Editing a nanobody against an anti-sigma factor antagonist

One arginine stands out at this site: it projects from a helix of the target, and the starting nanobody surrounds it with acidic, polar and hydrophobic side chains. The target is an anti-sigma factor antagonist from an Acidimicrobiia bacterium. All structures and effects described here come from a structural model, so they are plausible predictions that no experiment has checked.

Target sequence: MYRTDTIQLSEYEAFTVAVLKGEIDVANAVAIETKLSYAVPNTASGLIIDLSGVPFMDSSGLRLLFEVDARLRRHQQDLRLVLRKDSNLLRTLDLVHMQDVVPLFDDIASAAAADVLPADV

Starting nanobody: EVQLLESGGGLVQPGGSLRLSCAASGRTSDNITFAWFRQAPGKERELVSEIYDDGHVYYADSVKGRFTISRDNSKNTLYLQMNSLKPEDTAVYYCNALDTSGLGPVEYWGQGTLVTVSS

Predicted complex (target, then binder):
């Protein structure tokens, strides 16, 4: 059983912002992906996912992040992640080289303000 | 590995219709999103429409209400019905498959089919 109410959606500047709380695994990854797929209007620069409230994710959660990134790129939109530098997730993301594809930031304001070049320009 | 072959392009007058087909062959997984992209001369390739493995569809704002994406699973064929065509729809149209079943998404592309809308 997964909890879809652990996603708080808002807008900040040109981005849709999704604040996630709780673990991400096979039980909820599909529901999270579905909700995010409908949340980003075509006019947005992209999506900021705030992972500060996410203590853990498994391979389903990692696949979710790669899938969201791939989708947004097809729409010429950016995915940006917010994560504390001391987060256990940082090691997990580093093992799959996520930061080589998706930029990481300390907070939503810095994520929204950054000039970021696409990985494959 | 997936192989994609587009057909159905051609010359049509403004206001006309065309139906594009994309035959998919090879091994497909359950987590494949199919899509149509287009590229006009001197412009970047842009997403036109996509259909997800759950049947959800997306349309670029420029084609909403005029184009319809569909899939026939029995023939393993993707379609794009294009109505009310405009000169700005002129482009090479490409079939695309995005496989997200693994940790690294994999994209497959067809060779493209030319659509020309005379002005």
């Amino acid at each position: 059983m997964y909890r879809t109410d652990t996603i708080q959606l808002s807008e900040y500047e040109a981005f849709t912002v999704a604040v996630l709380k709780g673990e991400i695994d096979v039980a909820n990854a599909v529901a999270i992906e579905t909700k995010l797929s409908y949340a980003v209007p075509n006019t947005a620069s992209g999506l900021i996912i705030d992972l500060s409230g996410v203590p853990f994710m498994d391979s389903s959660g990692l696949r979710l992040l790669f899938e969201v990134d791939a989708r947004l790129r097809r729409h010429q939109q950016d995915l940006r992640l917010v994560l504390r530098k001391d987060s256990n997730l940082l090691r997990t993301l580093d093992l799959v080289h996520m930061q080589d594809v998706v930029p990481l930031f300390d907070d939503i304001a810095s994520a929204a303000a950054a000039d970021v070049l696409p990985a494959d320009v | 590995e997936v192989q994609l072959l587009e057909s159905g392009g051609g010359l049509v007058q403004p206001g006309g219709s065309l139906r594009l087909s994309c035959a998919a062959s090879g091994r497909t997984s359950d987590n494949i999103t199919f899509a149509w992209f287009r590229q006009a001369p001197g412009k970047e390739r842009e997403l036109v429409s996509e259909i997800y493995d759950d049947g959800h569809v997306y349309y670029a704002d420029s084609v909403k209400g005029r184009f319809t994406i569909s899939r026939d699973n029995s023939k393993n064929t993707l379609y794009l019905q294009m109505n009310s065509l405009k000169p700005e729809d002129t482009a090479v149209y490409y079939c695309n498959a995005l496989d997200t079943s693994g940790l690294g998404p994999v994209e497959y592309w067809g060779q493209g089919t030319l659509v020309t809308v005379s002005s």

Numbering runs sequentially along each chain, without an antibody scheme. That arginine is Arg74, and nearby the target presents Arg71, His75, Glu67 and Phe66. All edits are in the nanobody, and each mutant is compared with the parent, meaning the best design up to that point.

1. Y58L with E107P is predicted to bind much more weakly. In the parent, CDR2's Tyr58 rests against the target's Asn42 and His75, while CDR3's Glu107 forms a salt bridge with its Arg74. The mutant gives up both the ring and the charge, and the model cannot place it reliably. Either edit could be responsible.

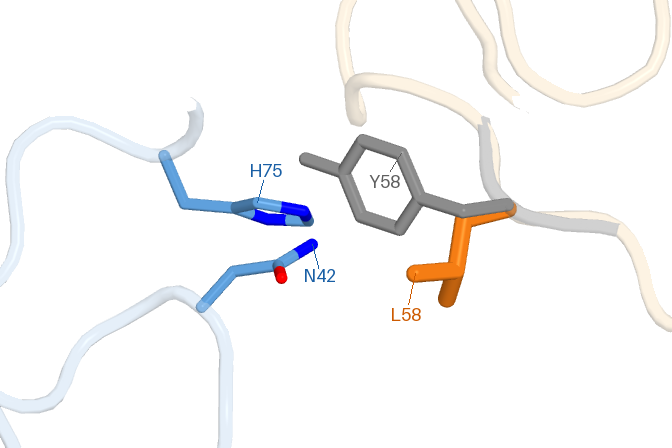
Y58L, overlaid on the parent's pose, beside the target's Asn42 and His75, with the old side chain gray, the new one orange and target residues blue. Dashes in these pictures mark polar contacts in a single prediction; only those that persist from model to model count as bonds in the text.

2. With E50D and Y58E, predicted binding is sharply reduced. CDR2's Glu50 normally pairs with the target's Arg74 and hydrogen-bonds to its His75. Aspartate may be too short to do both, and position 58 loses its ring at the same time. No dependable pose emerges to separate these explanations.

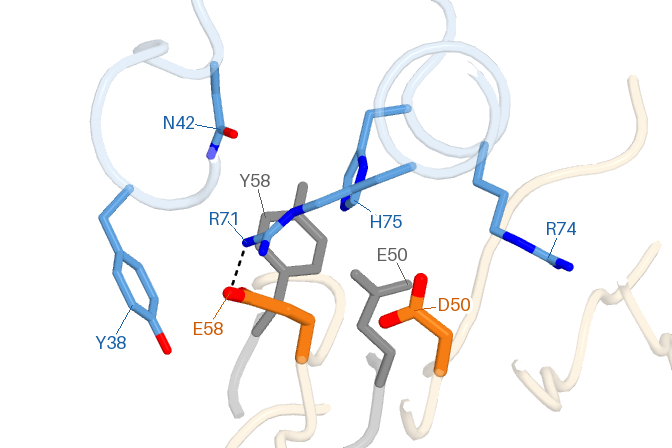
E50D and Y58E near the target's Tyr38, Asn42, Arg71, Arg74 and His75.

3. H56V is predicted to be deleterious. His56 in CDR2 lies against the target's Tyr38 and hydrogen-bonds to it. Valine is shorter and has no polar group, which may explain the loss, although the mutant's binding position is uncertain.

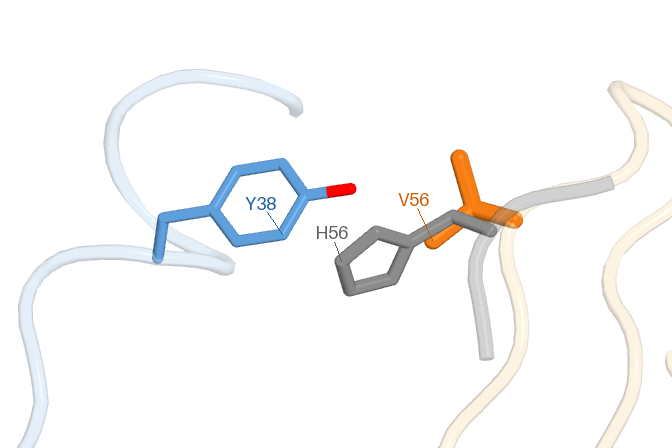
H56V beside the target's Tyr38.

4. Y58F with Y59F leaves predicted binding essentially unchanged. Phe58 keeps the contact with the target's His75 but not Asn42, which the nanobody's Tyr59 had only grazed. The hydrogen bond to the target's Tyr38 passes from His56 to Asp54 of the nanobody. Both hydroxyls seem dispensable, and the parent stays.

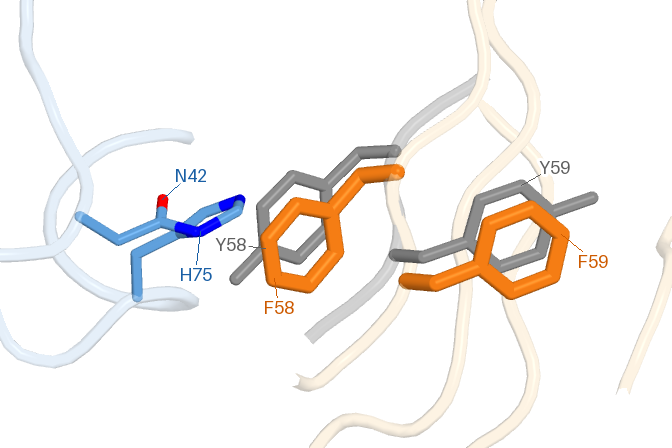
Y58F and Y59F with the target's Asn42 and His75.

5. Y58P with E107D is predicted to bind far more weakly. Proline removes the ring that meets the target's His75 and may distort the strand, while aspartate shortens the reach toward its Arg74. The model finds no convincing complex, and neither edit can be singled out.

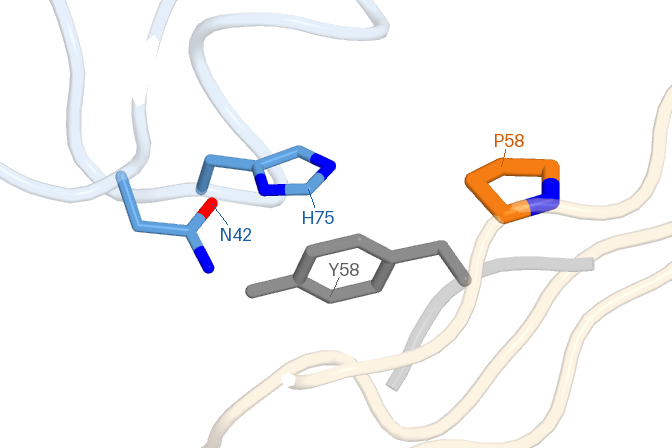
Y58P near the target's Asn42 and His75.

6. G104V greatly improves predicted binding. Gly104 in CDR3 has no lasting contact with the target, whereas valine settles against the target's Phe66. The likely benefit is burial of hydrophobic surface, perhaps helped by a less flexible loop. This mutant becomes the parent.

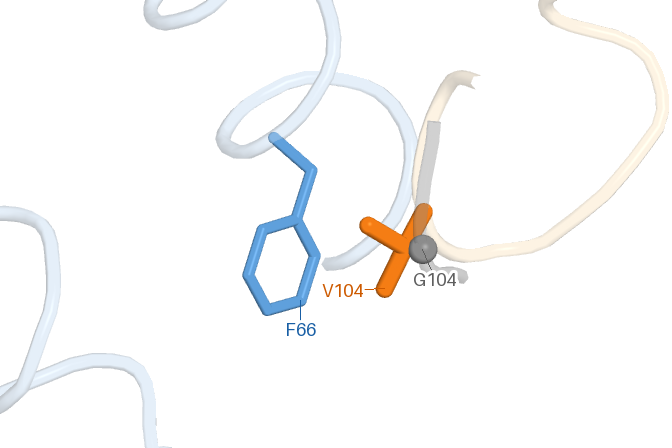
G104V beside the target's Phe66.

7. T33D with Y52L is predicted to bind more tightly. In CDR1, Asp33 turns threonine's hydrogen bond with the target's Arg71 into a salt bridge. Leu52 in CDR2 only brushes that arginine, where tyrosine lay against it, and the nanobody's Asp53 now pairs with it too. The nanobody's Glu107 loses its bridge to the target's Arg74, so that bridge appears expendable. Better charge pairing plausibly explains the gain, though the edits are not tested separately. Both are carried forward.

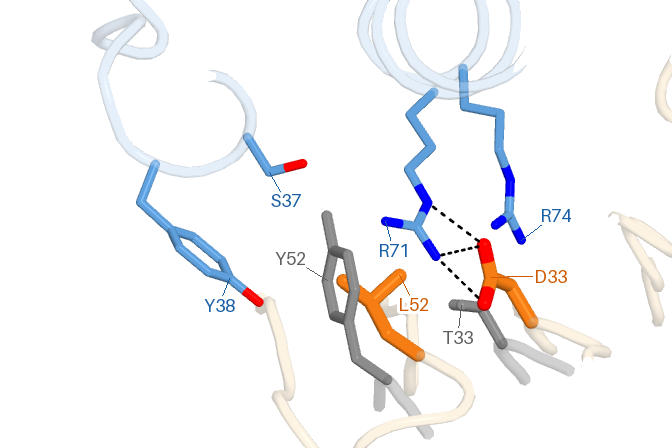
T33D and Y52L with the target's Ser37, Tyr38, Arg71 and Arg74.

8. P105F is predicted to be strongly deleterious. Pro105 in CDR3 fits against the target's Phe66 and Ala70, and the mutant has no credible pose. Phenylalanine may be too bulky so close to the helix, or the loop may depend on proline's rigidity.

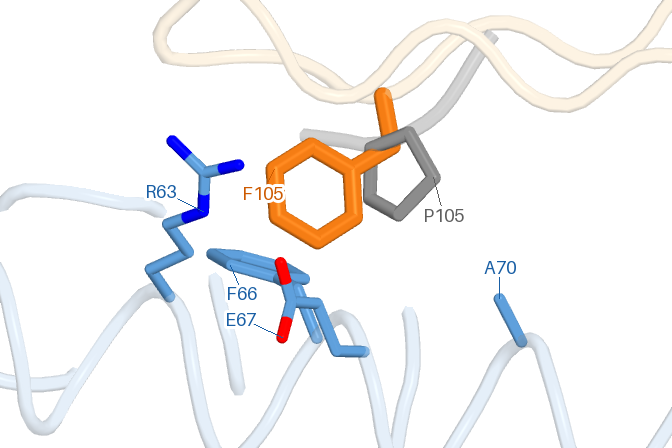
P105F near the target's Arg63, Phe66, Glu67 and Ala70.

9. Predicted binding is reduced by D54E with L103I. Glu54 in CDR2 trades a hydrogen bond to the target's Tyr38 for a salt bridge to its Arg71, but the nanobody's Asp53 loses its own bridge, and its Asp33 sits near the target's Glu67. In CDR3, Ile103 still meets the target's Leu62 and Phe66 but misses Arg63. The new bridge seems merely to replace an old one, and the cost could come from either edit.

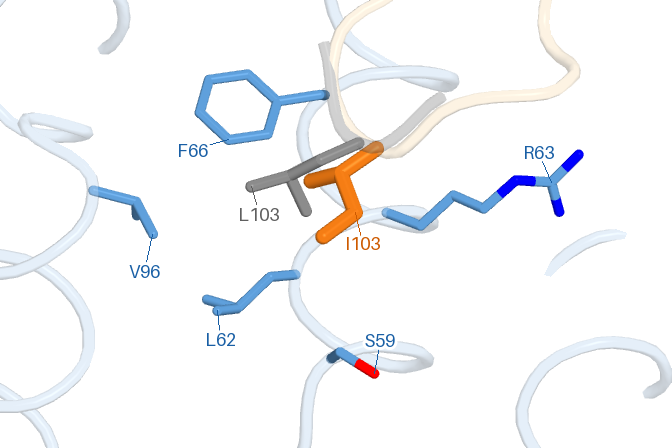
L103I with the target's Ser59, Leu62, Arg63, Phe66 and Val96.

10. T100N is predicted to be neutral. Thr100 in CDR3 touches the target's Glu67 and makes a backbone hydrogen bond to its Arg63. Asparagine keeps the touch and hydrogen-bonds to Glu67 instead, apparently an even exchange. The edit is not kept.

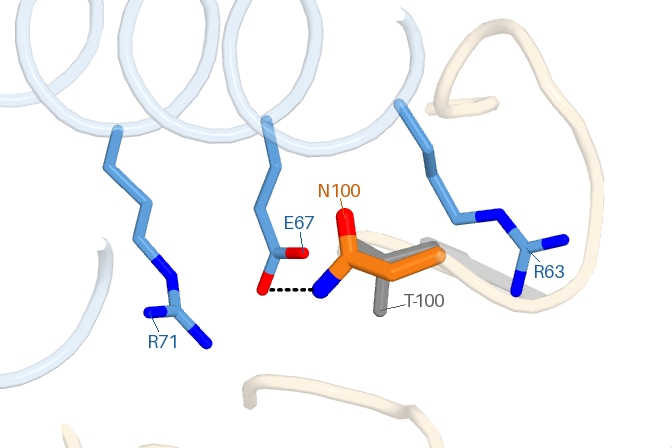
T100N with the target's Arg63, Glu67 and Arg71.

11. For T100E, predicted binding is greatly reduced. Glutamate keeps threonine's contacts and adds a salt bridge to the target's Arg71, but it places a negative charge near the target's Glu33 and Glu67. The nanobody also loses its links from Asp53 to Arg71, Asp54 to Tyr38 and Gly102 to Arg63. Since neutral asparagine is tolerated, repulsion is the likely culprit.

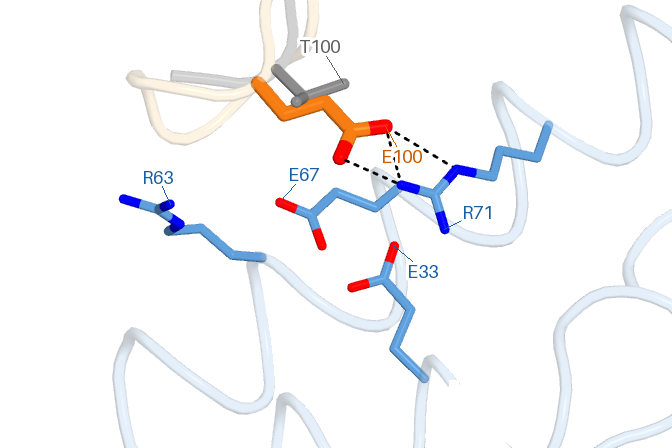
T100E among the target's Glu33, Arg63, Glu67 and Arg71.

12. N96Q with L98E, both in CDR3, is predicted to bind much more weakly. Gln96 loses asparagine's hydrogen bond to the target's Arg74. Glu98 forms a salt bridge with that arginine but gives up leucine's packing against it and the target's Ala70. The nanobody's Asp33 and Asp53 also release the target's Arg71, which its Glu50 picks up. Together, the edits seem to upset a well-fitted network.

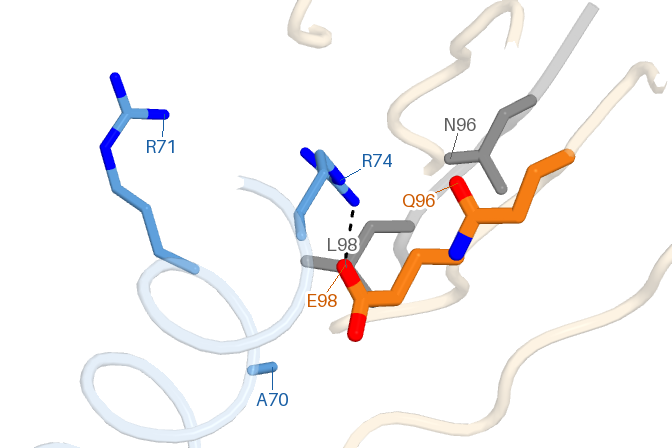
N96Q and L98E with the target's Ala70, Arg71 and Arg74.

13. H56R with T100I is predicted to be beneficial. Arg56 leaves histidine's partner, the target's Tyr38, to form a salt bridge with its Glu33 and a hydrogen bond with its Ser37, despite approaching the positive Arg71. Ile100 stays against the target's Glu67, although backbone hydrogen bonds to Arg63 disappear. The nanobody's Asp33 gains a bridge to the target's Arg74. The credit cannot be divided here, and both edits enter the parent.

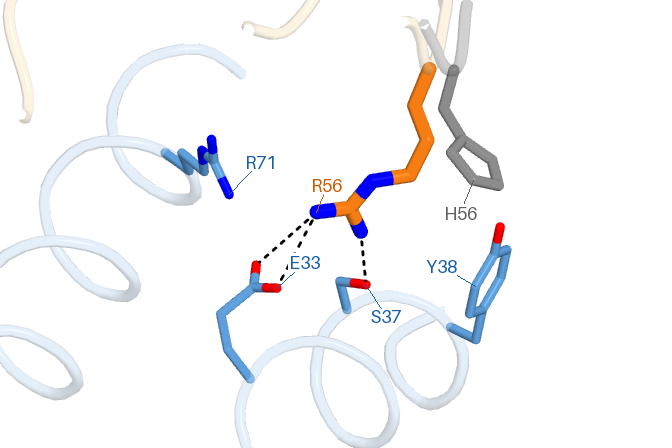
H56R with the target's Glu33, Ser37, Tyr38 and Arg71.

14. With V57I, predicted binding is unchanged. Neither side chain at this CDR2 position engages the target consistently. The neighboring Arg56 and Tyr58 pick up contacts with the target's Tyr38 and Asn42, to no clear effect, so valine stays.

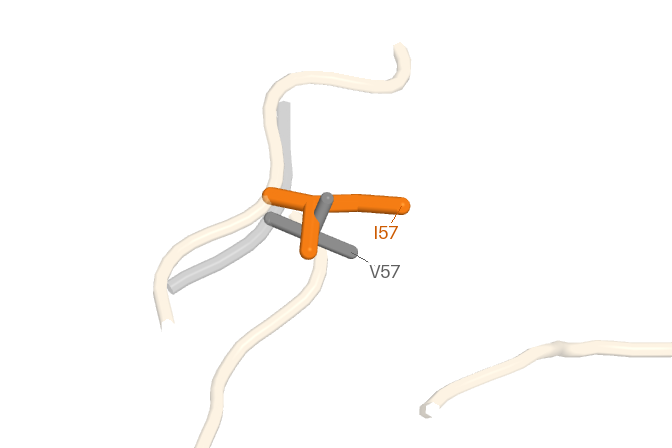
V57I, with no target residue close enough to be drawn.

15. D53E with Y58W is predicted to be neutral. Glu53 loses aspartate's salt bridge to the target's Arg71, while Trp58 keeps the contact with its His75 and adds packing and a hydrogen bond at Asn42. The effects may cancel, or both may be small. Neither edit is kept.

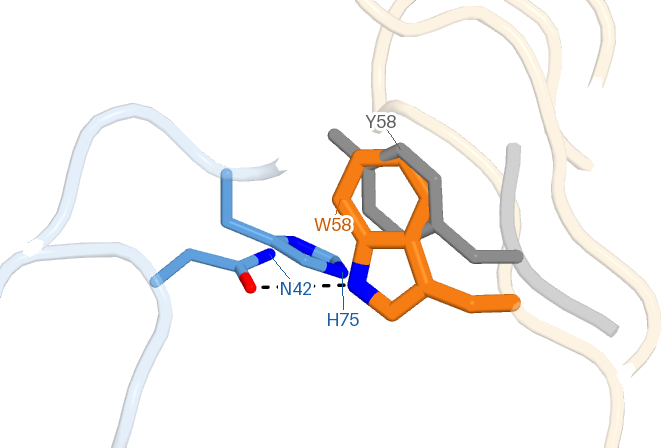
Y58W beside the target's Asn42 and His75.

16. R56I is predicted to bind more weakly. Isoleucine leans on the target's Tyr38 but cannot reproduce arginine's bonds to its Glu33 and Ser37. This single edit suggests that those polar links are worth more than hydrophobic contact, even with the target's Arg71 nearby.

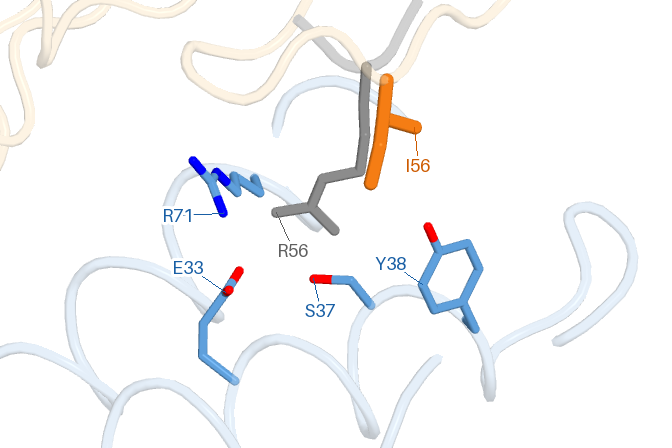
R56I with the target's Glu33, Ser37, Tyr38 and Arg71.

17. V104L makes no appreciable difference to predicted binding. Leucine covers the target's Phe66 as valine does, and a regained backbone bond from the nanobody's Gly102 to the target's Arg63 brings no evident benefit. Either aliphatic side chain seems adequate, and valine remains.

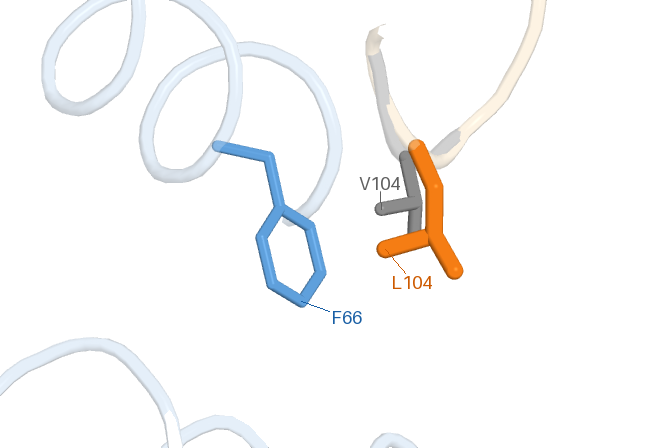
V104L against the target's Phe66.

18. E50Y is predicted to be highly deleterious. The nanobody loses the carboxylate that engages the target's Arg74 and His75, and the model can no longer position it with confidence. Lost charge and added bulk could both contribute. Alongside the mutant containing E50D, this suggests that glutamate's length and charge suit the spot.

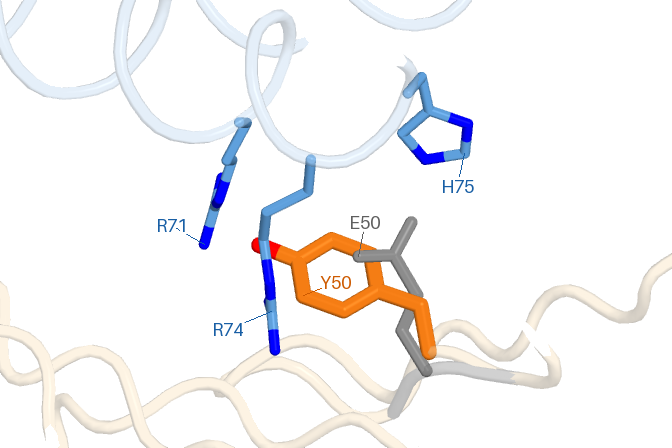
E50Y, overlaid on the parent's pose, near the target's Arg71, Arg74 and His75.

19. D53P with R56L is predicted to bind far more weakly. Pro53 cannot form aspartate's salt bridge to the target's Arg71, and Leu56 exchanges the bonds to its Glu33 and Ser37 for contact with Tyr38. The drop exceeds that of R56I, perhaps because proline also strains CDR2, but its share is not isolated.

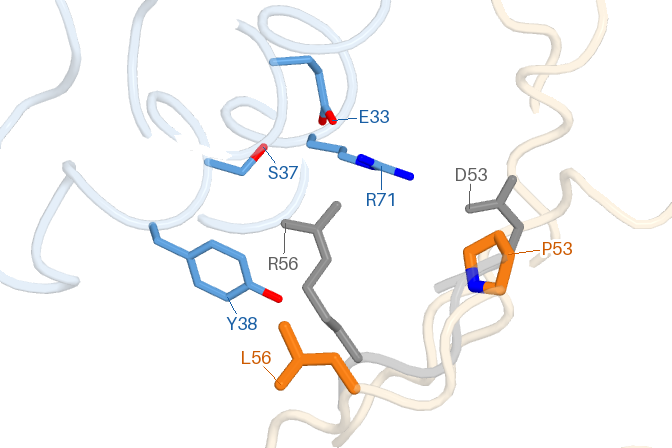
D53P and R56L with the target's Glu33, Ser37, Tyr38 and Arg71.

The best design overall is mutant 13, which carries T33D, Y52L, H56R, T100I and G104V. It is predicted to bind much more tightly than the starting nanobody, and its interface is modelled with confidence.

Final nanobody: EVQLLESGGGLVQPGGSLRLSCAASGRTSDNIDFAWFRQAPGKERELVSEILDDGRVYYADSVKGRFTISRDNSKNTLYLQMNSLKPEDTAVYYCNALDISGLVPVEYWGQGTLVTVSS

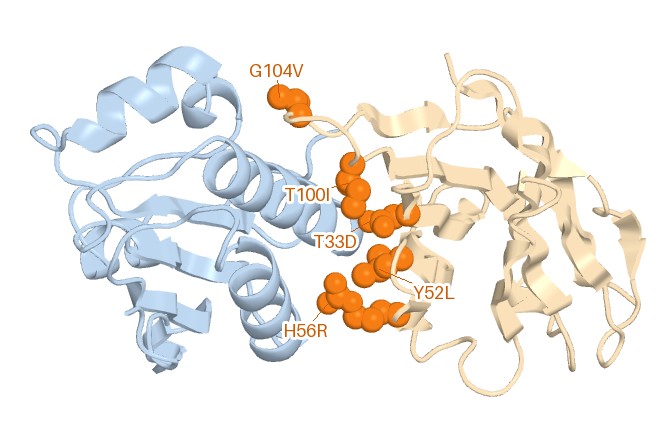
The final complex, with the target pale blue, the nanobody pale orange and side chains that differ from the start as orange spheres.

The predictions favor a binder that meets the target's Arg71, Arg74 and His75 with well-placed acids: Glu50 and Asp33, supported by Asp53. Around them, the nanobody's Asn96 hydrogen-bonds to Arg74, while its Leu98 and the framework's Phe37 and Leu47 supply nonpolar contact. The target's Phe66 and its neighbors call for a hydrophobic CDR3 with Leu103, valine or leucine at 104, and Pro105. Filling position 104 gives the clearest predicted gain from a single edit.

In CDR2, the model prefers arginine at 56, reaching the target's Glu33 and Ser37, over aliphatic side chains. An aromatic ring at 58, against the target's His75, also looks prudent, although every mutant lacking one carries another edit. Position 100 should stay uncharged or at least nonacidic, given the target's nearby glutamates. The predictions argue against bulky rings at 50 and 105, and against adding an acid just to reach an arginine, since such new salt bridges can displace existing ones.